# Tuning a minibinder against complement C1q-like protein 4

The target was complement C1q-like protein 4 from oysters (Ostreidae), possibly just one domain of the full protein. The binding site combined surface loops, rich in asparagine and histidine, with neighbouring strands that offered hydrophobic side chains.

Target sequence: MSGRLETEVRLREQLEERVRRSQICQKEEDNVTDGGSDVIVSEPSLKTLTKEKRSSGIRSSNGTIAFSAYLTTALSSPGNLRTLIFDAIFTNEGNGYNHHIGVFIAPRTGLYVFTWTIRTSSGYFNTQLLVNGLIYGWVYSASNYHYDSSSATAVVRVVAGQSVYIRTGPANNGGTIYSGNEGFSTFSGWTVD

Starting binder, a 63-residue helical miniprotein: NEDEEPESDEALLESLIKYIAAQAEEDGEDMSDEQIEIQARAVLRLAQEMGLNNFSSIIKYLF

Folding the sequences together gives this model.
Amino acid sequence: MSGRLETEVRLREQLEERVRRSQICQKEEDNVTDGGSDVIVSEPSLKTLTKEKRSSGIRSSNGTIAFSAYLTTALSSPGNLRTLIFDAIFTNEGNGYNHHIGVFIAPRTGLYVFTWTIRTSSGYFNTQLLVNGLIYGWVYSASNYHYDSSSATAVVRVVAGQSVYIRTGPANNGGTIYSGNEGFSTFSGWTVD
Amino acid sequence: NEDEEPESDEALLESLIKYIAAQAEEDGEDMSDEQIEIQARAVLRLAQEMGLNNFSSIIKYLF
């Protein structure tokens, strides 16, 4: 099928994007904590101007970010490159997970753990974790018995507003993803920091 | 829907903010305006990647 060639082009572009992003990062401006300037500042000088007072204007900064979602029903013959919509919520602290589209949208920048479990009742699947359009996880799931399970975990730095989701891979996705009374297929994540 | 004209990103964002806010209310989710805007912007980016350029197509294919 022509979709396979298009998929390979997309994967190549994703790799190239990662290389481009990893080459040069913007210098951060985080070095201001080193005893300030080396200049002795006992005198009023240009360098002693203003240290911003910390604002105590409270937004709730107790921002627990954690979600756990599951498929309510089995998904037969999902096809390739299909976003899996874990449509029911166990947990959605911070309101980052949108169960209508199956996407976690990071409420704040941080280091996150994501884990997903694919129940398989027949056939096999390749499922991928995508973060901001790049692949950060890939697991093969197959059933040699009824109702088998495969899980993967990824630890990824995510920027606020970036999208995170699970999809079937570009090829070799046949059969049924199970979710029901014999166990759920799930997608979960939380901040480390 | 019929052949709707392309909408600007700004118009789509405003429509998505309203739509997501309404969904959050129906779901009983207590989302702040900031959280809603973050989600609306993320949905708009996904729509752009899919080539969707009007509100009805975004709702049809993403929601």

All structures and binding effects described here were predicted by computer, and none was measured in an experiment.

In the starting model, the binder's first helix met a pair of target histidines: Q23 lay against H100, and D27 hydrogen-bonded to H99 and H100. In the following binder loop, M31 and the backbone of D30 engaged target N95. From helix 2, Q35 and Q39 hydrogen-bonded to the target loop around N95, Q39 and A42 rested on target I105, and R45 bonded to the backbone of target G161. The binder's last residue, F63, sat against target I101.

Each round mutated the best design so far, called the baseline, and was compared with it.

## Round 1: Y19L/E34D/E49R

Y19L/E34D/E49R probably left the binder holding the target more tightly, according to the prediction, and it became the baseline.

None of the original three residues had a consistent contact with the target. In the shifted pose, L19 on helix 1 lay against target L15, and R49 on helix 2 reached target G133, while D34 stayed out of contact. Leucine suits another aliphatic side chain, and a long arginine can lie across the backbone that a glycine leaves exposed. Either could have helped, but the mutations came together, so none could be credited individually.

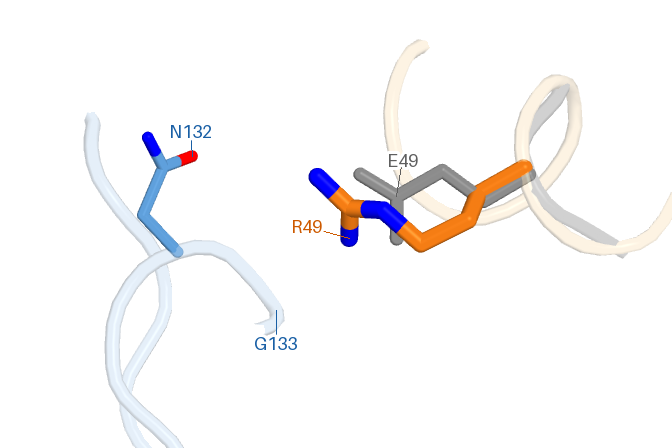
E49R near target N132 and G133, with the old side chain in gray, the new one in orange and target residues in blue. Throughout, dashed lines are the polar contacts of just the one model drawn; the text follows the consensus of the predictions, so the two can differ.

## Round 2: Q23L/S56A/I59V

If I had to sum up the prediction for Q23L/S56A/I59V in a word, it would be worse. The baseline stayed.

L23 kept the glutamine's contact with target H100 and added target L11 as the pose moved. Positions 56 and 59, on helix 3, had no regular target partner before or after. Trimming them may have disturbed the binder's own structure, or a polar residue may have suited H100 better; the contacts did not settle the cause.

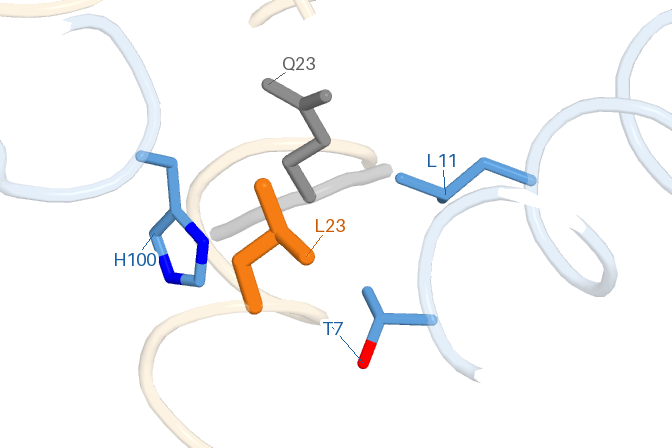
Q23L with target T7, L11 and H100.

## Round 3: L19M

Taken alone, L19M was predicted to bind less tightly than the baseline, and it was dropped.

The binder shifted, and methionine failed to maintain leucine's contact with target L15. Both side chains are hydrophobic, but leucine is branched and less flexible, which may have made it the better fit here.

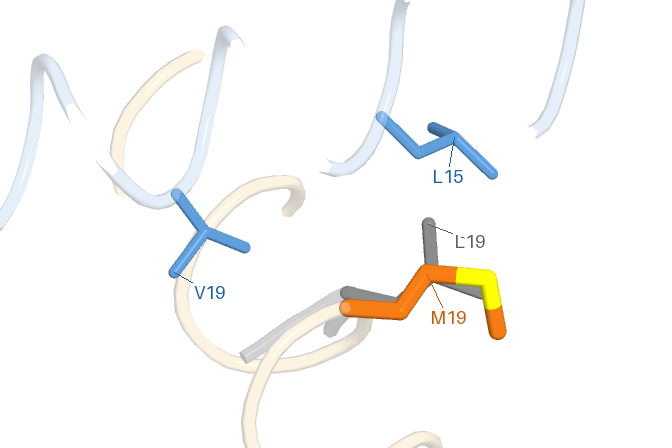
L19M with target L15 and V19.

## Round 4: M31N

With M31N in the binder, predicted affinity fell, so methionine was retained.

This loop position went from packing against target N95 to hydrogen-bonding with it. Meanwhile the pose moved, and the bond from the binder's D30 backbone to N95 disappeared. The shorter, polar asparagine seemingly could not make up for what it displaced. A new hydrogen bond always has to be weighed against changes next door.

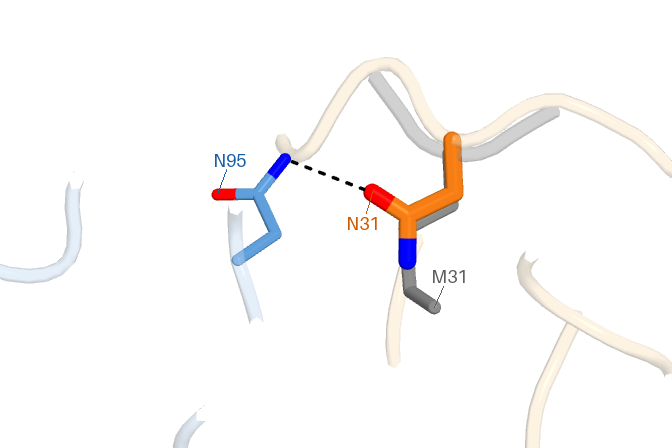
M31N beside target N95.

## Round 5: E29L

E29L probably left binding about as tight as before, by the model's estimate, and the baseline was unchanged.

E29, in the binder loop, had only grazed target I89, N92, N95 and H99, and leucine grazed just N95. With a shift in pose, binder D27 came to rest against H99, while D30 lost its backbone bond to N95. Those changes may have offset each other.

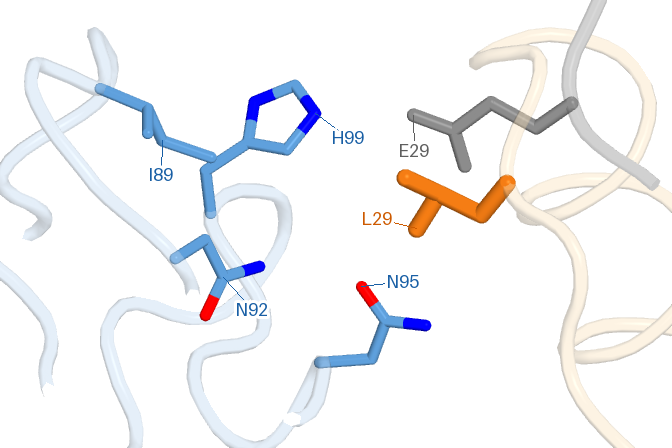
E29L with target I89, N92, N95 and H99.

## Round 6: M31K/V43W/R49S

Summed up briefly, the forecast for M31K/V43W/R49S was much worse, and the variant was discarded.

The model could not place this binder reliably, so only the old contacts could be read. M31 had lain against target N95, V43 had brushed I101, and R49 had covered G133. Lysine introduced a charge, tryptophan added considerable bulk beside the interface, and serine was probably too short to stand in for arginine. Any of these could have contributed.

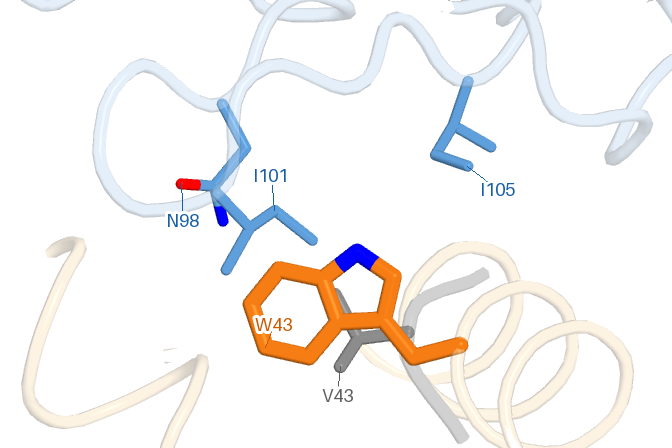
V43W with target N98, I101 and I105.

## Round 7: Q23I/D27F/R49Y

As a set, Q23I/D27F/R49Y was predicted to bind far less tightly than the baseline, which stayed in place.

Again, no trustworthy binding mode emerged. Phenylalanine could not reproduce the hydrogen bonds from D27 to target H99 and H100, which made it a natural suspect. However, the residues facing target H100 and G133, Q23 and R49, were replaced at the same time, so the blame could not be assigned.

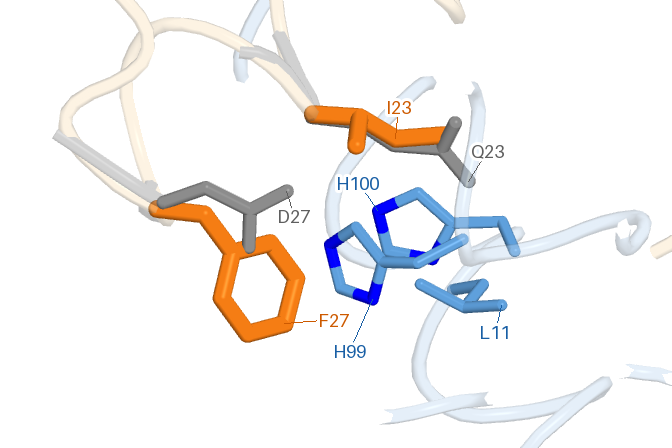
D27F and Q23I, laid onto the baseline pose, with target L11, H99 and H100.

## Round 8: A42G

When the binder carried A42G, its predicted affinity rose, and this design became the baseline.

Alanine on helix 2 had packed against target I105. Glycine made only glancing contact with I105 and G161, and the binder adopted a different pose. Because glycine usually destabilizes a helix, and some packing was lost, the local contacts did not explain the gain. One possibility was that removing the methyl group let the helix settle better elsewhere. In this new baseline, binder R49 hydrogen-bonded to target N132 and S163, and E29 to target H99.

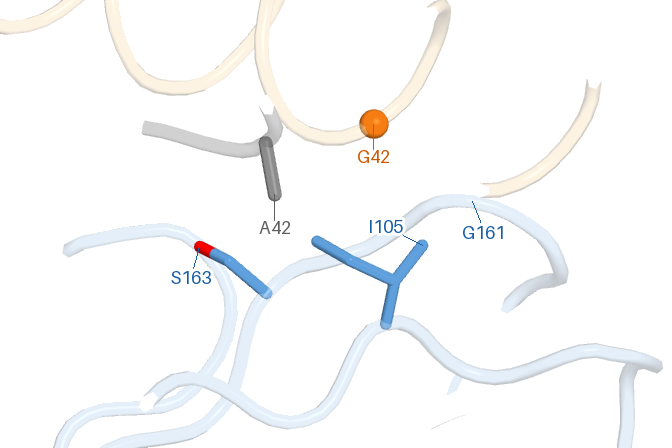
A42G with target I105, G161 and S163.

## Round 9: M31V

M31V probably loosened the binder's grip, judging by the prediction, and it was not kept.

Valine still packed against target N95, although the pose shifted, so the contact alone did not account for the decline. Together with M31N, the result suggested that methionine's length and flexibility mattered, and that being hydrophobic was not enough.

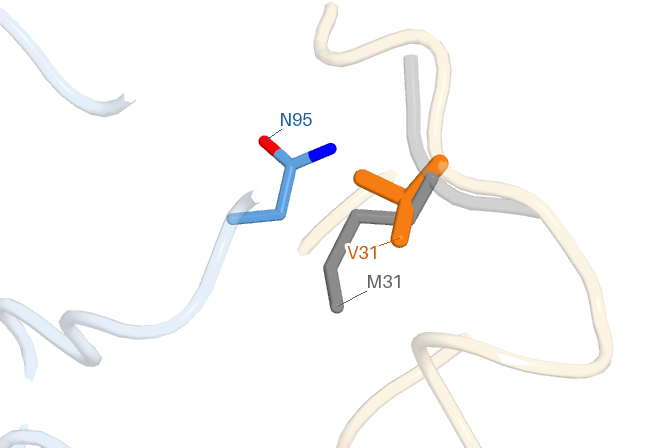
M31V beside target N95.

## Round 10: K60R

In a word, the computed effect of K60R was neutral. The baseline kept its lysine.

Neither side chain at this helix 3 position engaged the target consistently, though the pose moved. Exchanging one long, positive residue for another presumably gave the interface little to respond to.

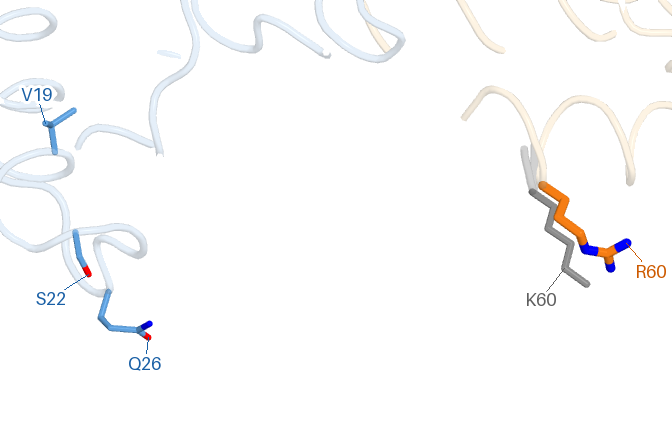
K60R with target V19, S22 and Q26.

## Round 11: Q23N/D27L/R49F

Taken together, Q23N/D27L/R49F was expected to bind far more weakly than the baseline, and it was set aside.

The complex could not be modelled with any certainty. Asparagine shortened the side chain facing target H100, and leucine removed the carboxylate that had bonded to H99 and H100. Phenylalanine could offer target N132 and S163 none of arginine's hydrogen bonds. As in round 7, altering polar contacts at both ends of the site was costly, though their separate shares remained unknown.

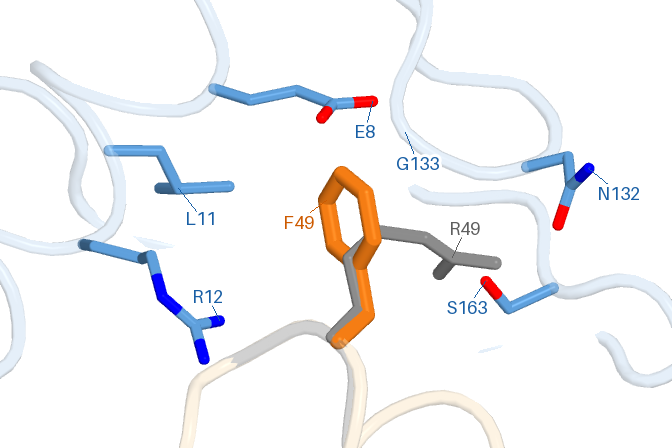
R49F, laid onto the baseline pose, with target residues including N132, G133 and S163.

## Round 12: L62I

With L62I on board, the binder's predicted affinity held about steady, and the baseline stood.

Leucine, on helix 3, had only skimmed target H100 and I101, whereas isoleucine packed properly against I101. The pose also shifted, and binder L46 lost its hold on target V103 and S163. One hydrophobic contact appeared to have been bought at the price of another.

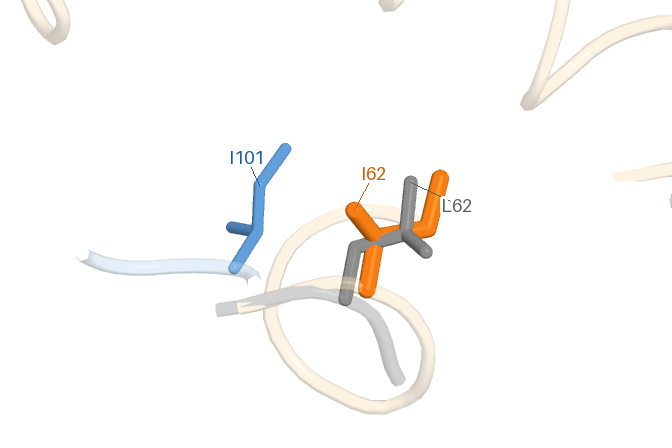
L62I beside target I101.

## Round 13: A22Q/E25P/Y61K

A22Q/E25P/Y61K probably left binding much weaker, according to the model, so it was not carried forward.

The original residues had all been without lasting target contacts. The variant took a different pose, with Q22 brushing target R4, K61 lying against target I85, and P25 still unengaged. Proline lacks the backbone NH that a helix needs, so it may have distorted helix 1, which carried Q23 and D27. The other two mutations could not be ruled out.

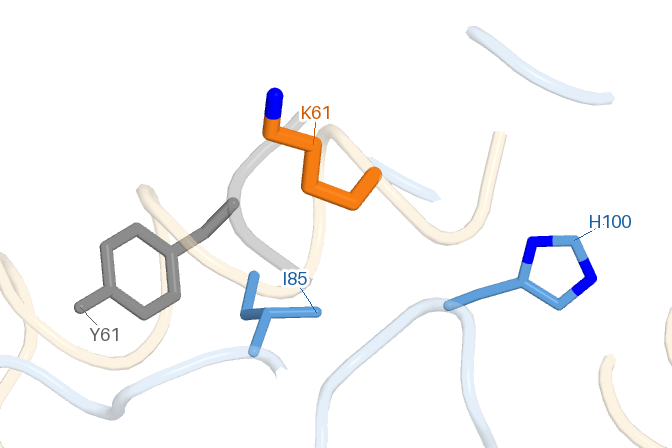
Y61K with target I85 and H100.

## Round 14: E25R/M31P/K60L

My one-word summary of the prediction for E25R/M31P/K60L would be worse. The baseline was retained.

Positions 25 and 60 stayed clear of the target. In a changed pose, P31 made only faint contact with target N95, where methionine had packed. That agreed with the earlier replacements of M31, and proline could also have constrained the loop, but this round did not isolate its effect.

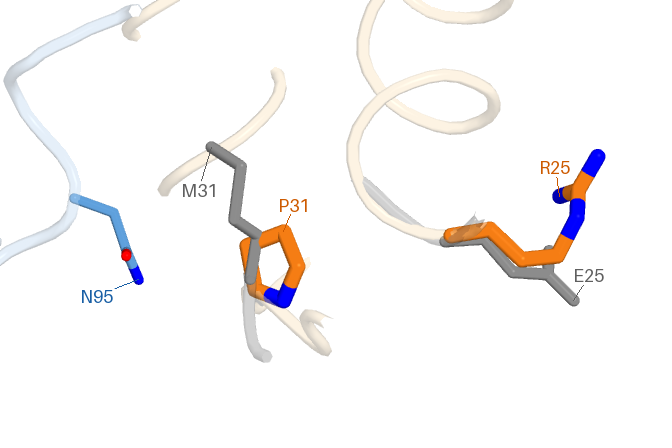
M31P and E25R, shown with target N95.

## Round 15: Q23H

On its own, Q23H was predicted to bind about as tightly as the baseline, and it was not adopted.

Histidine lay against target H100 just as glutamine had, suggesting that another polar side chain of similar reach could do the job. The pose shifted and binder R45 regained its bond to the backbone of target G161, without a clear overall benefit.

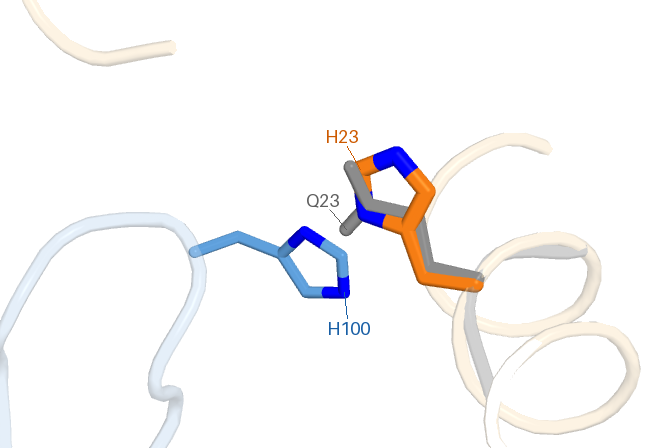
Q23H beside target H100.

## Round 16: E29K

When the binder carried E29K, its expected affinity hardly moved, so glutamate remained.

The hydrogen bond to target H99 was lost, and in a different pose lysine merely brushed I89, N92, N95, Y97 and H99. Since both this charge reversal and the earlier leucine were tolerated, position 29 probably contributed little.

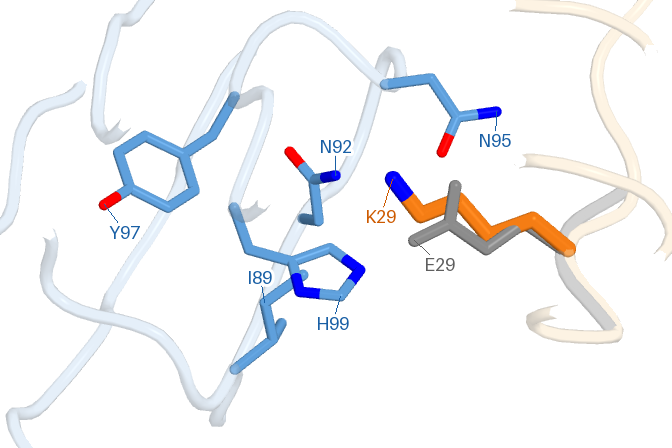
E29K with target I89, N92, N95, Y97 and H99.

## Round 17: Y61H

Y61H probably left the modelled binding just as tight, and the baseline did not change.

The pose shifted, but neither ring at this helix 3 position held a contact with the target. Tyrosine itself therefore seemed unnecessary for the interface.

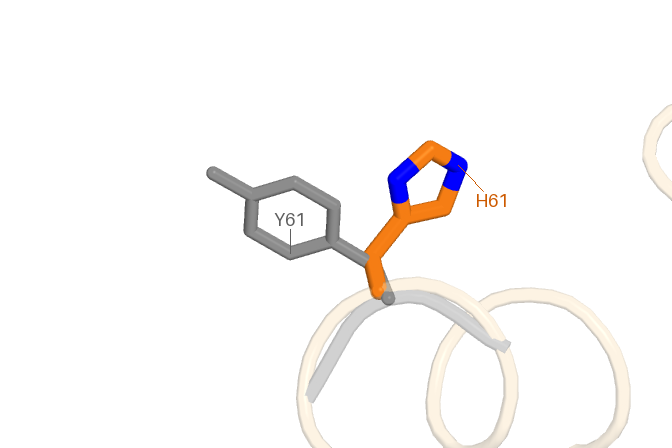
Y61H, with no target residue close enough to be drawn.

## The best design and what the target wanted

The best design came from round 8 and carried Y19L/E34D/A42G/E49R. It was predicted to bind far better than the starting binder, with a confidently modelled interface.

Final sequence: NEDEEPESDEALLESLIKLIAAQAEEDGEDMSDDQIEIQARGVLRLAQRMGLNNFSSIIKYLF

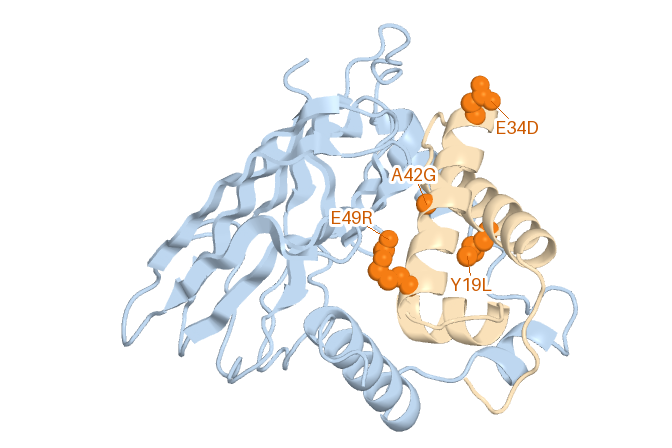
The final complex, with the target in pale blue, the binder in pale orange and side chains that differ from the start as orange spheres.

The predictions favored a polar network along the target's loops. Binder D27 supplied a carboxylate to H99 and H100, while glutamine or histidine at 23 lay against H100. The D30 backbone and a long, flexible M31 engaged target N95. Q35 and Q39, never mutated, bonded to the stretch from target G94 to N98. At the other end, a long hydrogen-bond donor, R49, reached target N132, G133 and S163.

Hydrophobic contacts completed the modelled interface, with binder L46 on target V103 and S163, and F63 on target I101. Glycine was favored over alanine at 42. Leucine beat methionine at 19, although its contact with target L15 was not part of the final interface. Binder positions 29, 60, 61 and 62 tolerated the single mutations tried, without gain.

The predictions argued against shorter side chains at 31. More tentatively, because the evidence came from combined mutations, they also disfavored hydrophobic replacements for D27, the loss of R49, tryptophan at 43 and proline within helix 1.